# Designing a minibinder against a polyketide cyclase/dehydrase from Actinomycetes

Target, a polyketide cyclase/dehydrase from Actinomycetes: MWTTNYTQTTTAAPSAVWGALERLHSGTPLGPNSDAFELHGPFAVGTTLTITPQGQEPMQSTIVSLVADTTYADRTVFGDLELTFRHDLAPSADGGTTVTHTLIIDGPGSDDIGPELGPQISGDFPVAMAELLSAAEQSSE

Starting binder, 68 residues: MEELLREAEKLEKEYGIKIFILESREPGEYDALVNDLKGRNHWITIPASITPEEFRELVERILRRAAQ

Structure prediction before any mutation:
């Protein structure tokens, strides 16, 4: 297993951040850098989704964790590996939110390939986080 | 696979990119990730029968689209 994360804070409440996460994964882009999502059922564990990054072939993922206002994760397959993209929302004392994006690479040989593969996959986390938090803050106005 | 990995290594050096190729869970396919010069990830599934020349053309097409 190999993992990395990226954390930022926002003045937006957890419910506002959650609303933005749900809109994005339900197919509403949050900004010019958003992947296109197509949700193939309810926003719930077990629902599959198609993710189409800009200018790329679509890829498939499955929601594996969903606790409203708290945790969302989806998982995709790459070779014999499983790639989990997790978002954790923690309320801060001032009414805002600490948001953590986590990539988990698991499966055969993940300890060996993860240090090279992982940074390539997680390289856009700062941009994706900035769009998410901007959307959450706008909806909080 | 070995010929394909050698072609991928050439492309990585020529373009300054990263390419990962793994056997897919689907028989007769490979899963590939191409990280472009802007740090964007291109996820593709390719037939295991793909020739190195075909793979090069595919990667170069991806890079041209990403530069637009």
């Amino acid at each position: 297993m190999w993992t990395t994360n990226y954390t930022q804070t926002t003045t937006a409440a957890p419910s506002a951040v959650w609303g933005a996460l749900e809109r994005l994964h339900s197919g509403t882009p949050l900004g010019p850098n958003s992947d296109a999502f197509e949700l193939h059922g309810p926003f719930a564990v077990g629902t599959t989704l198609t993710i189409t990054p800009q200018g790329q072939e679509p890829m498939q993922s499955t929601i594996v964790s969903l606790v409203a206002d708290t945790t969302y994760a989806d998982r995709t397959v790459f070779g014999d590996l499983e790639l989990t993209f997790r978002h954790d929302l923690a309320p801060s004392a001032d009414g805002g939110t600490t948001v953590t994006h986590t990539l988990i690479i698991d499966g055969p040989g993940s300890d060996d390939i993860g240090p090279e593969l992982g940074p390539q996959i997680s390289g856009d986390f700062p941009v994706a986080m900035a769009e998410l938090l901007s959307a959450a803050e706008q909806s909080s106005e | 696979m070995e010929e394909l990995l050698r072609e991928a290594e050439k492309l990585e050096k020529e373009y300054g990119i990263k390419i990962f190729i793994l056997e897919s869970r689907e028989p007769g396919e490979y899963d590939a990730l191409v990280n472009d010069l802007k740090g964007r990830n291109h996820w593709i599934t390719i037939p295991a029968s793909i020739t190195p020349e075909e793979f090069r053309e595919l990667v170069e097409r991806i890079l041209r689209r990403a530069a637009q």

Every structure and every binding outcome described here is a computational prediction; nothing was measured in the laboratory.

## 1. Positions 22 and 33

The first step puts phenylalanine in place of Leu22 and isoleucine in place of Leu33. The pair ranks far worse than the starting design, which remains the template. Both leucines sit on neighboring strands of the binder. Leu22 packs against the target's Phe78, Gly79 and Leu81, and Leu33 against its Phe78 and Ile121. The variant has no confidently predicted placement, so its contacts cannot be compared. Since both replacements are still hydrophobic, the problem is probably one of shape rather than polarity.

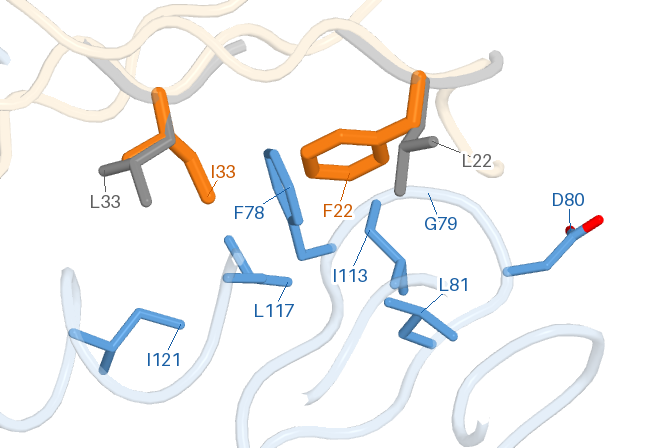
Phenylalanine in place of Leu22 and isoleucine in place of Leu33 (new side chains orange, old ones gray), laid onto the earlier pose near the target's Phe78, Leu81 and Ile121 (blue). Only one of the repeated predictions is pictured each time, with dashes for its possible hydrogen bonds; the discussion ignores those that don't recur across predictions.

## 2. Positions 25 and 43

Here glutamate replaces Arg25 and leucine replaces Trp43. Predicted binding is sharply reduced, and the template stays as it was. Arg25, in a loop, packs on the target's Val77, hydrogen-bonds to the backbone of Gly79 and forms a salt bridge with Glu82. Trp43, on the third strand, covers the target's Met59, Phe78, Leu83 and Ile121. The model no longer settles on a binding pose. A likely contributor is charge: glutamate would face the target's Glu82 with the same sign.

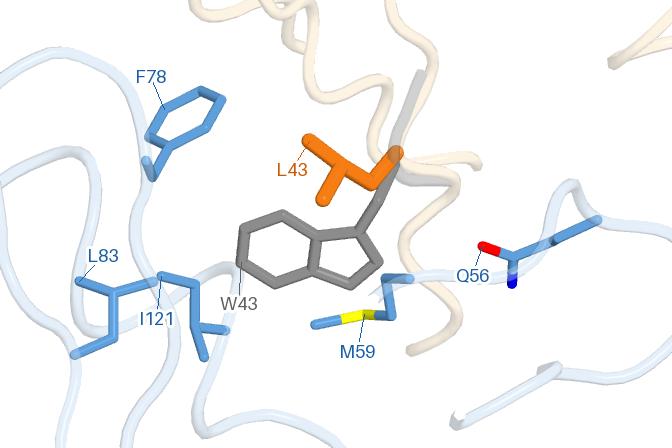
Leucine in place of Trp43, laid onto the earlier pose, with the target's Met59, Phe78, Leu83 and Ile121.

## 3. Positions 25, 31 and 33

This step combines phenylalanine in place of Arg25, asparagine in place of Asp31 and alanine in place of Leu33. The triple mutant scores far below the template and is dropped. In the template, Asp31 packs on the target's Phe78 and Gly79 and hydrogen-bonds to the backbone of Gly79, close to where Arg25 also bonds. Leu33 lies against the target's Phe78 and Ile121. No reliable pose is predicted for the variant. Alanine offers much less hydrophobic surface than leucine, which may be part of the loss, but the three mutations cannot be separated.

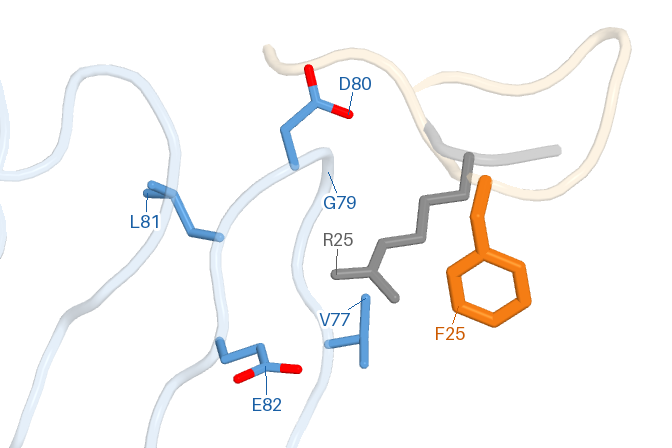
Phenylalanine in place of Arg25, with the target's Val77, Gly79 and Glu82.

## 4. Positions 25, 33 and 44

Lysine replaces Arg25, glutamine replaces Leu33 and glutamate replaces Ile44. Predicted affinity falls steeply, so the starting design is still the template. Lysine keeps the positive charge at position 25, and Ile44 has no steady contact with the target to lose. Leu33 does have something to lose: its packing on the target's Phe78 and Ile121. Placing a polar glutamine against those hydrophobic side chains is a plausible cause, though the model gives no trustworthy pose to confirm it.

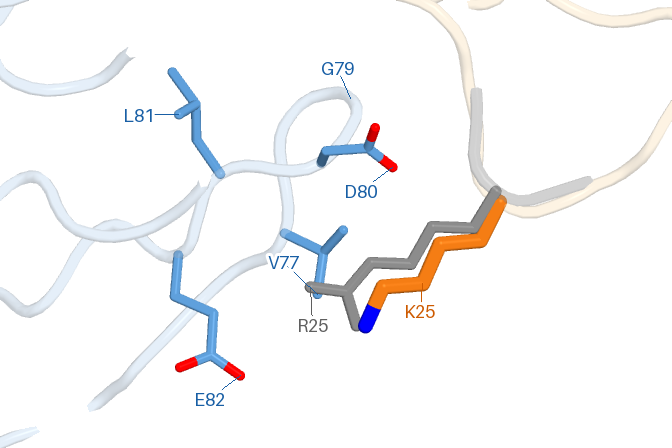
Lysine in place of Arg25, laid onto the earlier pose, with the target's Val77, Gly79, Asp80 and Glu82.

## 5. Positions 32 and 35

Now glycine takes the place of Ala32 and threonine the place of Asn35, both on the second strand. The double mutant ranks better and becomes the new template. Residue 32 only grazes the target's Phe78, before and after. At position 35, asparagine packs on the target's Gln120, whereas threonine hydrogen-bonds to it. That new polar contact may explain the gain, but the glycine came along with it and could also contribute.

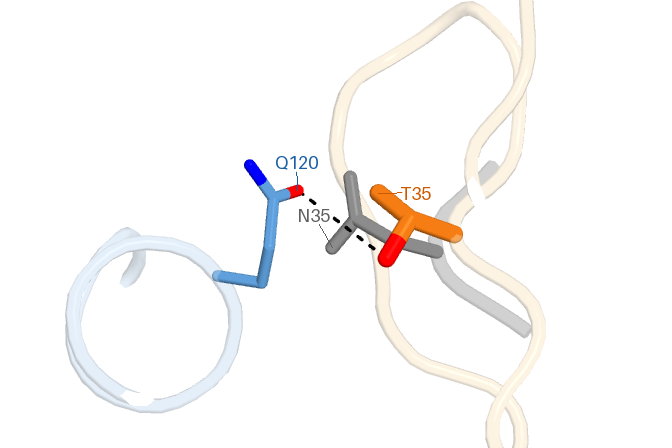
Threonine in place of Asn35, with the target's Gln120.

## 6. Positions 42 and 44

Valine replaces both His42 and Ile44 on the third strand. The variant underperforms badly in silico, and the template is kept. His42 packs on the target's Gln56, while Ile44 makes only marginal contact with its Glu57. Valine is smaller than histidine and lacks its ring, so it would probably cover Gln56 less well. That seems a modest change for so large a drop, and with no confident pose the contacts do not fully account for it.

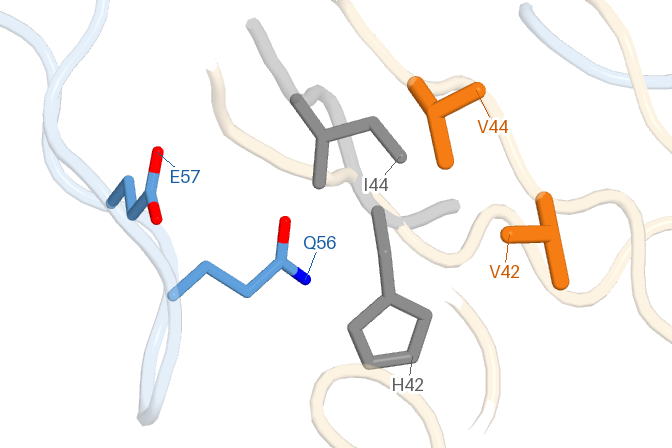
Valine in place of His42 and of Ile44, laid onto the earlier pose, with the target's Gln56 and Glu57.

## 7. Positions 33 and 41

Lysine replaces Leu33 and leucine replaces Asn41. Predicted binding is greatly reduced; the template does not change. Leu33 packs on the target's Phe78. Asn41 bonds through its backbone to the target's Gln56 and through its side chain to the backbone of Gln120. Leucine's side chain cannot form that second hydrogen bond, and lysine would bring a charge to a hydrophobic contact. Either could be at fault, and the model finds no dependable pose.

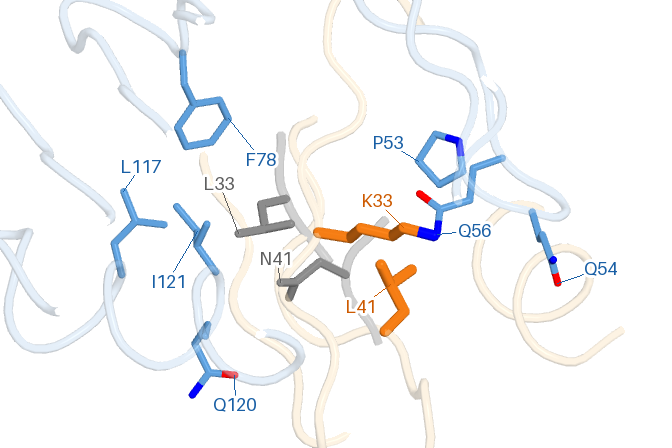
Leucine in place of Asn41 and lysine in place of Leu33, laid onto the earlier pose, with the target's Gln56, Phe78 and Gln120.

## 8. Positions 25 and 43

With serine in place of Arg25 and arginine in place of Trp43, the design scores far below the template, which carries on. Arg25 packs on the target's Val77 and hydrogen-bonds to the backbone of Gly79; serine is much shorter. Trp43 still covers the target's Met59, Phe78, Leu83 and Ile121. A charged arginine is probably a poor substitute for the indole among those hydrophobic residues. The predicted pose is again unreliable.

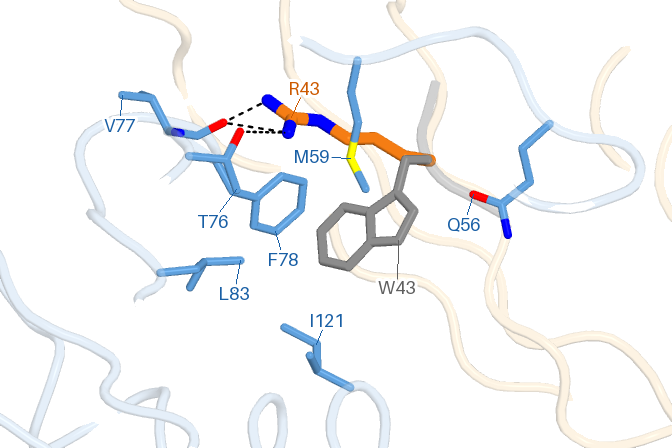
Arginine in place of Trp43, with the target's Met59, Phe78, Leu83 and Ile121.

## 9. Positions 33 and 41

Phenylalanine replaces Leu33, and leucine again replaces Asn41. Predicted affinity drops by a wide margin, leaving the template in place. This time position 33 stays hydrophobic, facing the target's Phe78, yet the pose is still not predicted with confidence. The loss of the Asn41 side chain's hydrogen bond to the backbone of the target's Gln120 is a reasonable suspect, as leucine cannot replace it. Phenylalanine's extra bulk may matter too.

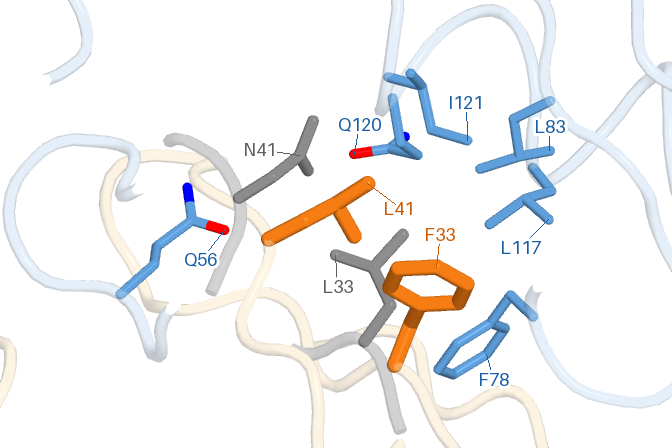
Leucine in place of Asn41 and phenylalanine in place of Leu33, with the target's Gln56, Phe78, Gln120 and Ile121.

## 10. Positions 37 and 42

Proline replaces Leu37 in a loop, and tryptophan replaces His42. This pair ranks far better and becomes the template. Residue 37 has no steady contact with the target either way. Residue 42 packs on the target's Gln56 before and after, and tryptophan's larger aromatic surface probably suits that role. Elsewhere, Leu33 and Thr35 now pack on the target's Gln120, and Asn41 adds a hydrogen bond to the backbone of Ile121. How much the proline contributes remains unknown.

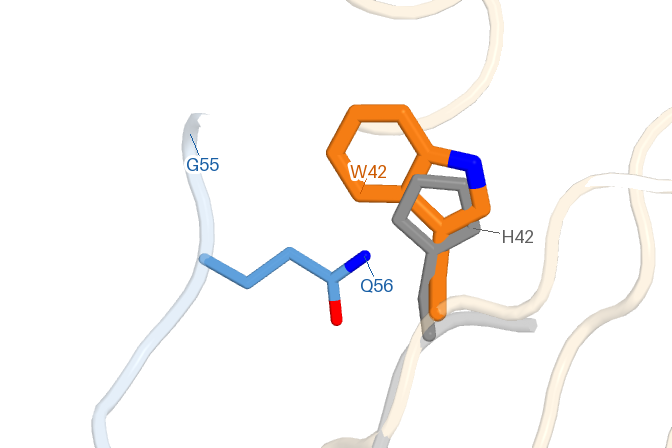
Tryptophan in place of His42, with the target's Gly55 and Gln56.

## 11. Positions 22, 32 and 33

Glycine replaces Leu22, alanine returns in place of Gly32, and tyrosine replaces Leu33. The triple mutant ranks far worse, and the template holds. Leu22 packs on the target's Phe78, Gly79 and Leu81, and Leu33 on its Phe78 and Gln120. Glycine has no side chain with which to fill the first site, a likely source of trouble. No confident pose emerges, so the share of each mutation stays open.

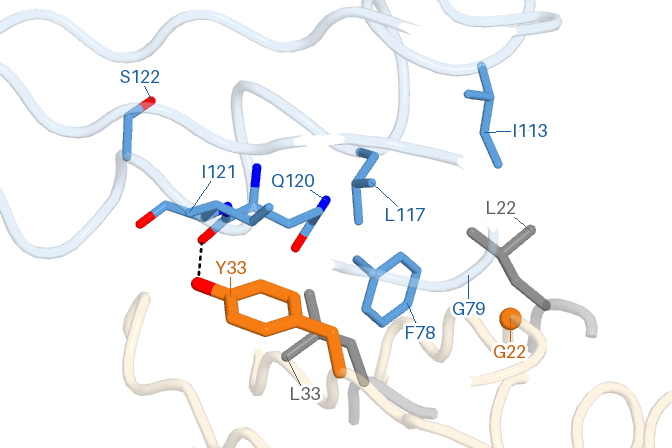
Tyrosine in place of Leu33 and glycine in place of Leu22, with the target's Phe78, Gly79, Gln120 and Ile121.

## 12. Positions 22 and 41

Tyrosine replaces Leu22 and arginine replaces Asn41. Predicted binding is much reduced, and the mutations are not carried forward. Leu22 touches the target's Phe78, Gly79 and Leu81. Asn41 uses its side chain to hydrogen-bond to the backbone of the target's Gln120 and Ile121. Both newcomers are considerably larger than the residues they replace, so crowding is a fair inference, but the model offers no firm pose in which to see it.

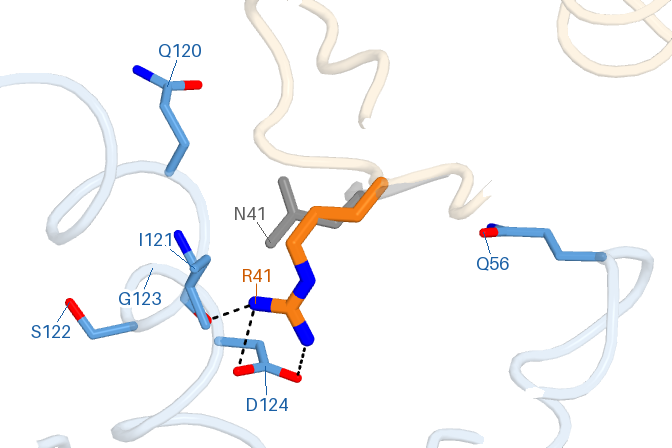
Arginine in place of Asn41, with the target's Gln56, Gln120, Ile121 and Asp124.

## 13. Positions 33 and 41

Phenylalanine replaces Leu33 and histidine replaces Asn41. The variant scores below the template, though less dramatically than many others, and is set aside. Its pose is confident. Phe33 packs on the target's Phe78, Leu117, Gln120 and Ile121, a wider reach than leucine's. His41 keeps the hydrogen bond to the backbone of Gln120, loses the one to Ile121, and packs on Gln120, Ile121 and Asp124. Thr35 no longer packs on the target's Gln120. The contacts do not explain the result: more packing here goes with a lower rank.

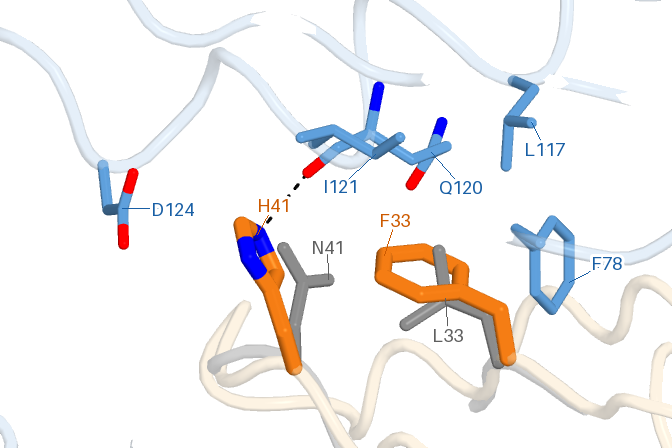
Histidine in place of Asn41 and phenylalanine in place of Leu33, with the target's Phe78, Leu117, Gln120, Ile121 and Asp124.

## 14. Positions 29, 33 and 41

Leucine replaces Glu29, methionine replaces Leu33 and aspartate replaces Asn41. The combination outperforms the template in silico and takes its place. Met33 stays on the target's Phe78 and now reaches Leu117 and Ile121, giving up Gln120; its long, flexible hydrophobic side chain probably suits this surface. Asp41 keeps only the backbone bond to the target's Gln56. Thr35 loses its hydrogen bond to Gln120, while Arg40 gains one to the backbone of Gln54. Residue 29 has no steady target contact. The gain belongs to the set, not to any one member.

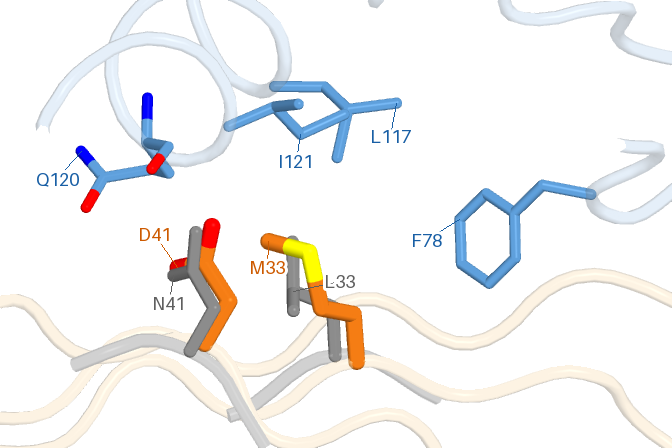
Methionine in place of Leu33 and aspartate in place of Asn41, with the target's Phe78, Leu117, Gln120 and Ile121.

## 15. Positions 32 and 65

Asparagine replaces Gly32, and glutamine replaces Arg65 on the second helix. Predicted affinity falls heavily, so the template is retained. Neither original residue does much at the interface: Gly32 brushes the target's Phe78, and Arg65 its Gly55. Asparagine would add polar bulk beside Phe78, which may be unwelcome. The pose is too uncertain to show whether that is the cause.

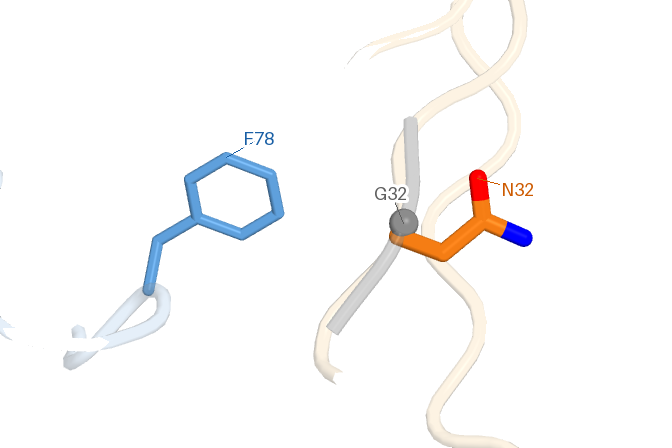
Asparagine in place of Gly32, with the target's Phe78.

## 16. Positions 22 and 25

Phenylalanine replaces Leu22 and lysine replaces Arg25. The pair ranks worse, and the template stands. Leu22 packs on the target's Phe78, Gly79, Leu81 and Ile113; Phe22 keeps only Phe78 and Ile113. Lys25 still packs on Val77 and gains a salt bridge with Asp80, but loses arginine's hydrogen bond to the backbone of Gly79. The binder's Phe20 also loses its packing on Phe78. The new salt bridge apparently does not make up for these losses.

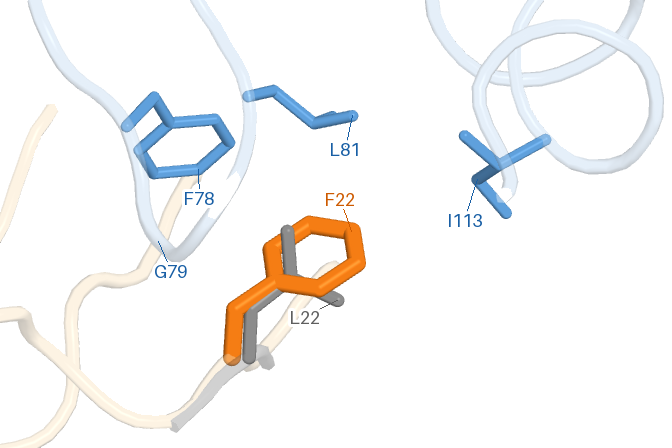
Phenylalanine in place of Leu22, with the target's Phe78, Gly79, Leu81 and Ile113.

## 17. Positions 23 and 40

Asparagine replaces both Glu23 and Arg40. Predicted binding is reduced, and the template is unchanged. Residue 23 makes the same faint contact with the target's Gly79 and Asp80 in both versions. Arg40 packs on the target's Gln54 and hydrogen-bonds to its backbone, whereas Asn40 has no steady contact at all. Asparagine is probably too short to reach, making position 40 the likelier source of the loss.

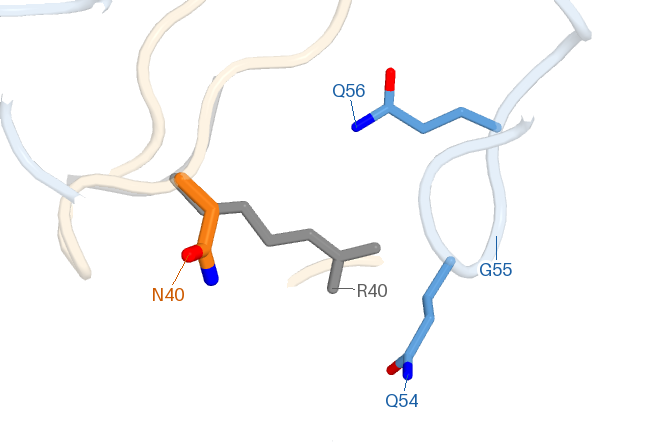
Asparagine in place of Arg40, with the target's Gln54, Gly55 and Gln56.

## 18. Positions 35 and 41

Alanine replaces Thr35 and glutamate replaces Asp41. The variant ranks far worse and is not adopted. Ala35 still packs on the target's Gln120, and Glu41 keeps the backbone bond to Gln56. However, Glu41 brings its negative charge close to the target's Asp124, and repulsion there is a plausible cause. Met33 also loses Leu117 and Ile121, and Arg40 its hydrogen bond to the backbone of Gln54.

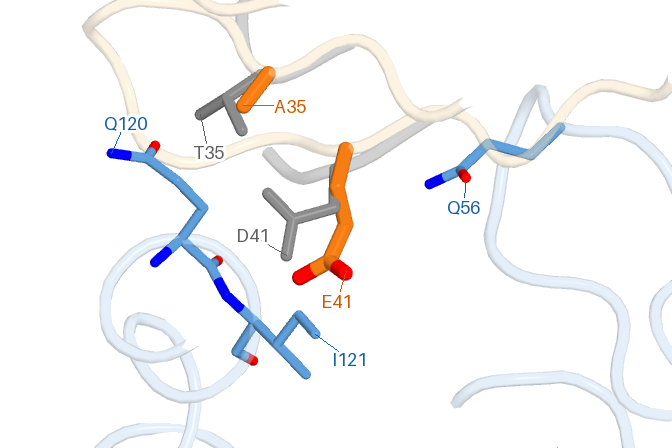
Glutamate in place of Asp41 and alanine in place of Thr35, with the target's Gln56, Gln120 and Ile121.

## The final design

The best design is the one from step 14, and it ranks far better than the starting binder. It carries leucine at 29, glycine at 32, methionine at 33, threonine at 35, proline at 37, aspartate at 41 and tryptophan at 42.

Final binder: MEELLREAEKLEKEYGIKIFILESREPGLYDGMVTDPKGRDWWITIPASITPEEFRELVERILRRAAQ

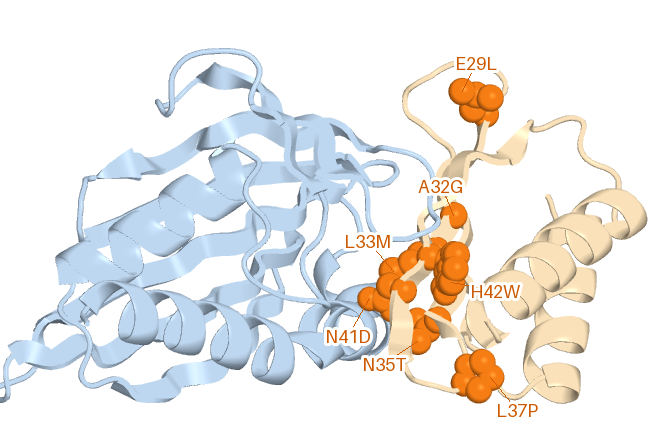
The whole final complex, with the target in pale blue, the binder in pale orange, and the side chains that differ from the start as orange spheres.

## What this target wants from a binder

The predictions favor a hydrophobic center built around the target's Phe78. Phe20, Leu22, Met33 and Trp43 of the binder all pack there. Phe20 was never mutated, so its importance is inferred from its contacts alone. At position 22, leucine outranks every combination containing phenylalanine, tyrosine or glycine. At 33, leucine and then methionine do best; polar, charged, aromatic, smaller and branched replacements all appear in losing sets. At 43, tryptophan is favored over leucine or arginine.

Around this center, polar contacts seem to call for specific side chains. Arginine is favored at 25, where it meets Val77 and the backbone of Gly79; even lysine appears only in weaker sets. Asp31 also bonds to the backbone of Gly79, though its only test came alongside two other mutations. Arg40 is worth keeping for its reach to Gln54. At 41, asparagine and then aspartate do best, while leucine, arginine, histidine and glutamate all sit in losing sets. At 42, a broad aromatic residue over Gln56 looks better than valine.

Position 32 favors glycine, and 35 favors threonine near Gln120. What to avoid is polarity or charge against Phe78, negative charge near Glu82 or Asp124, and the assumption that more contacts mean a better rank. Because every step changed at least two residues, these remain preferences seen in combination, best tested next as single mutations.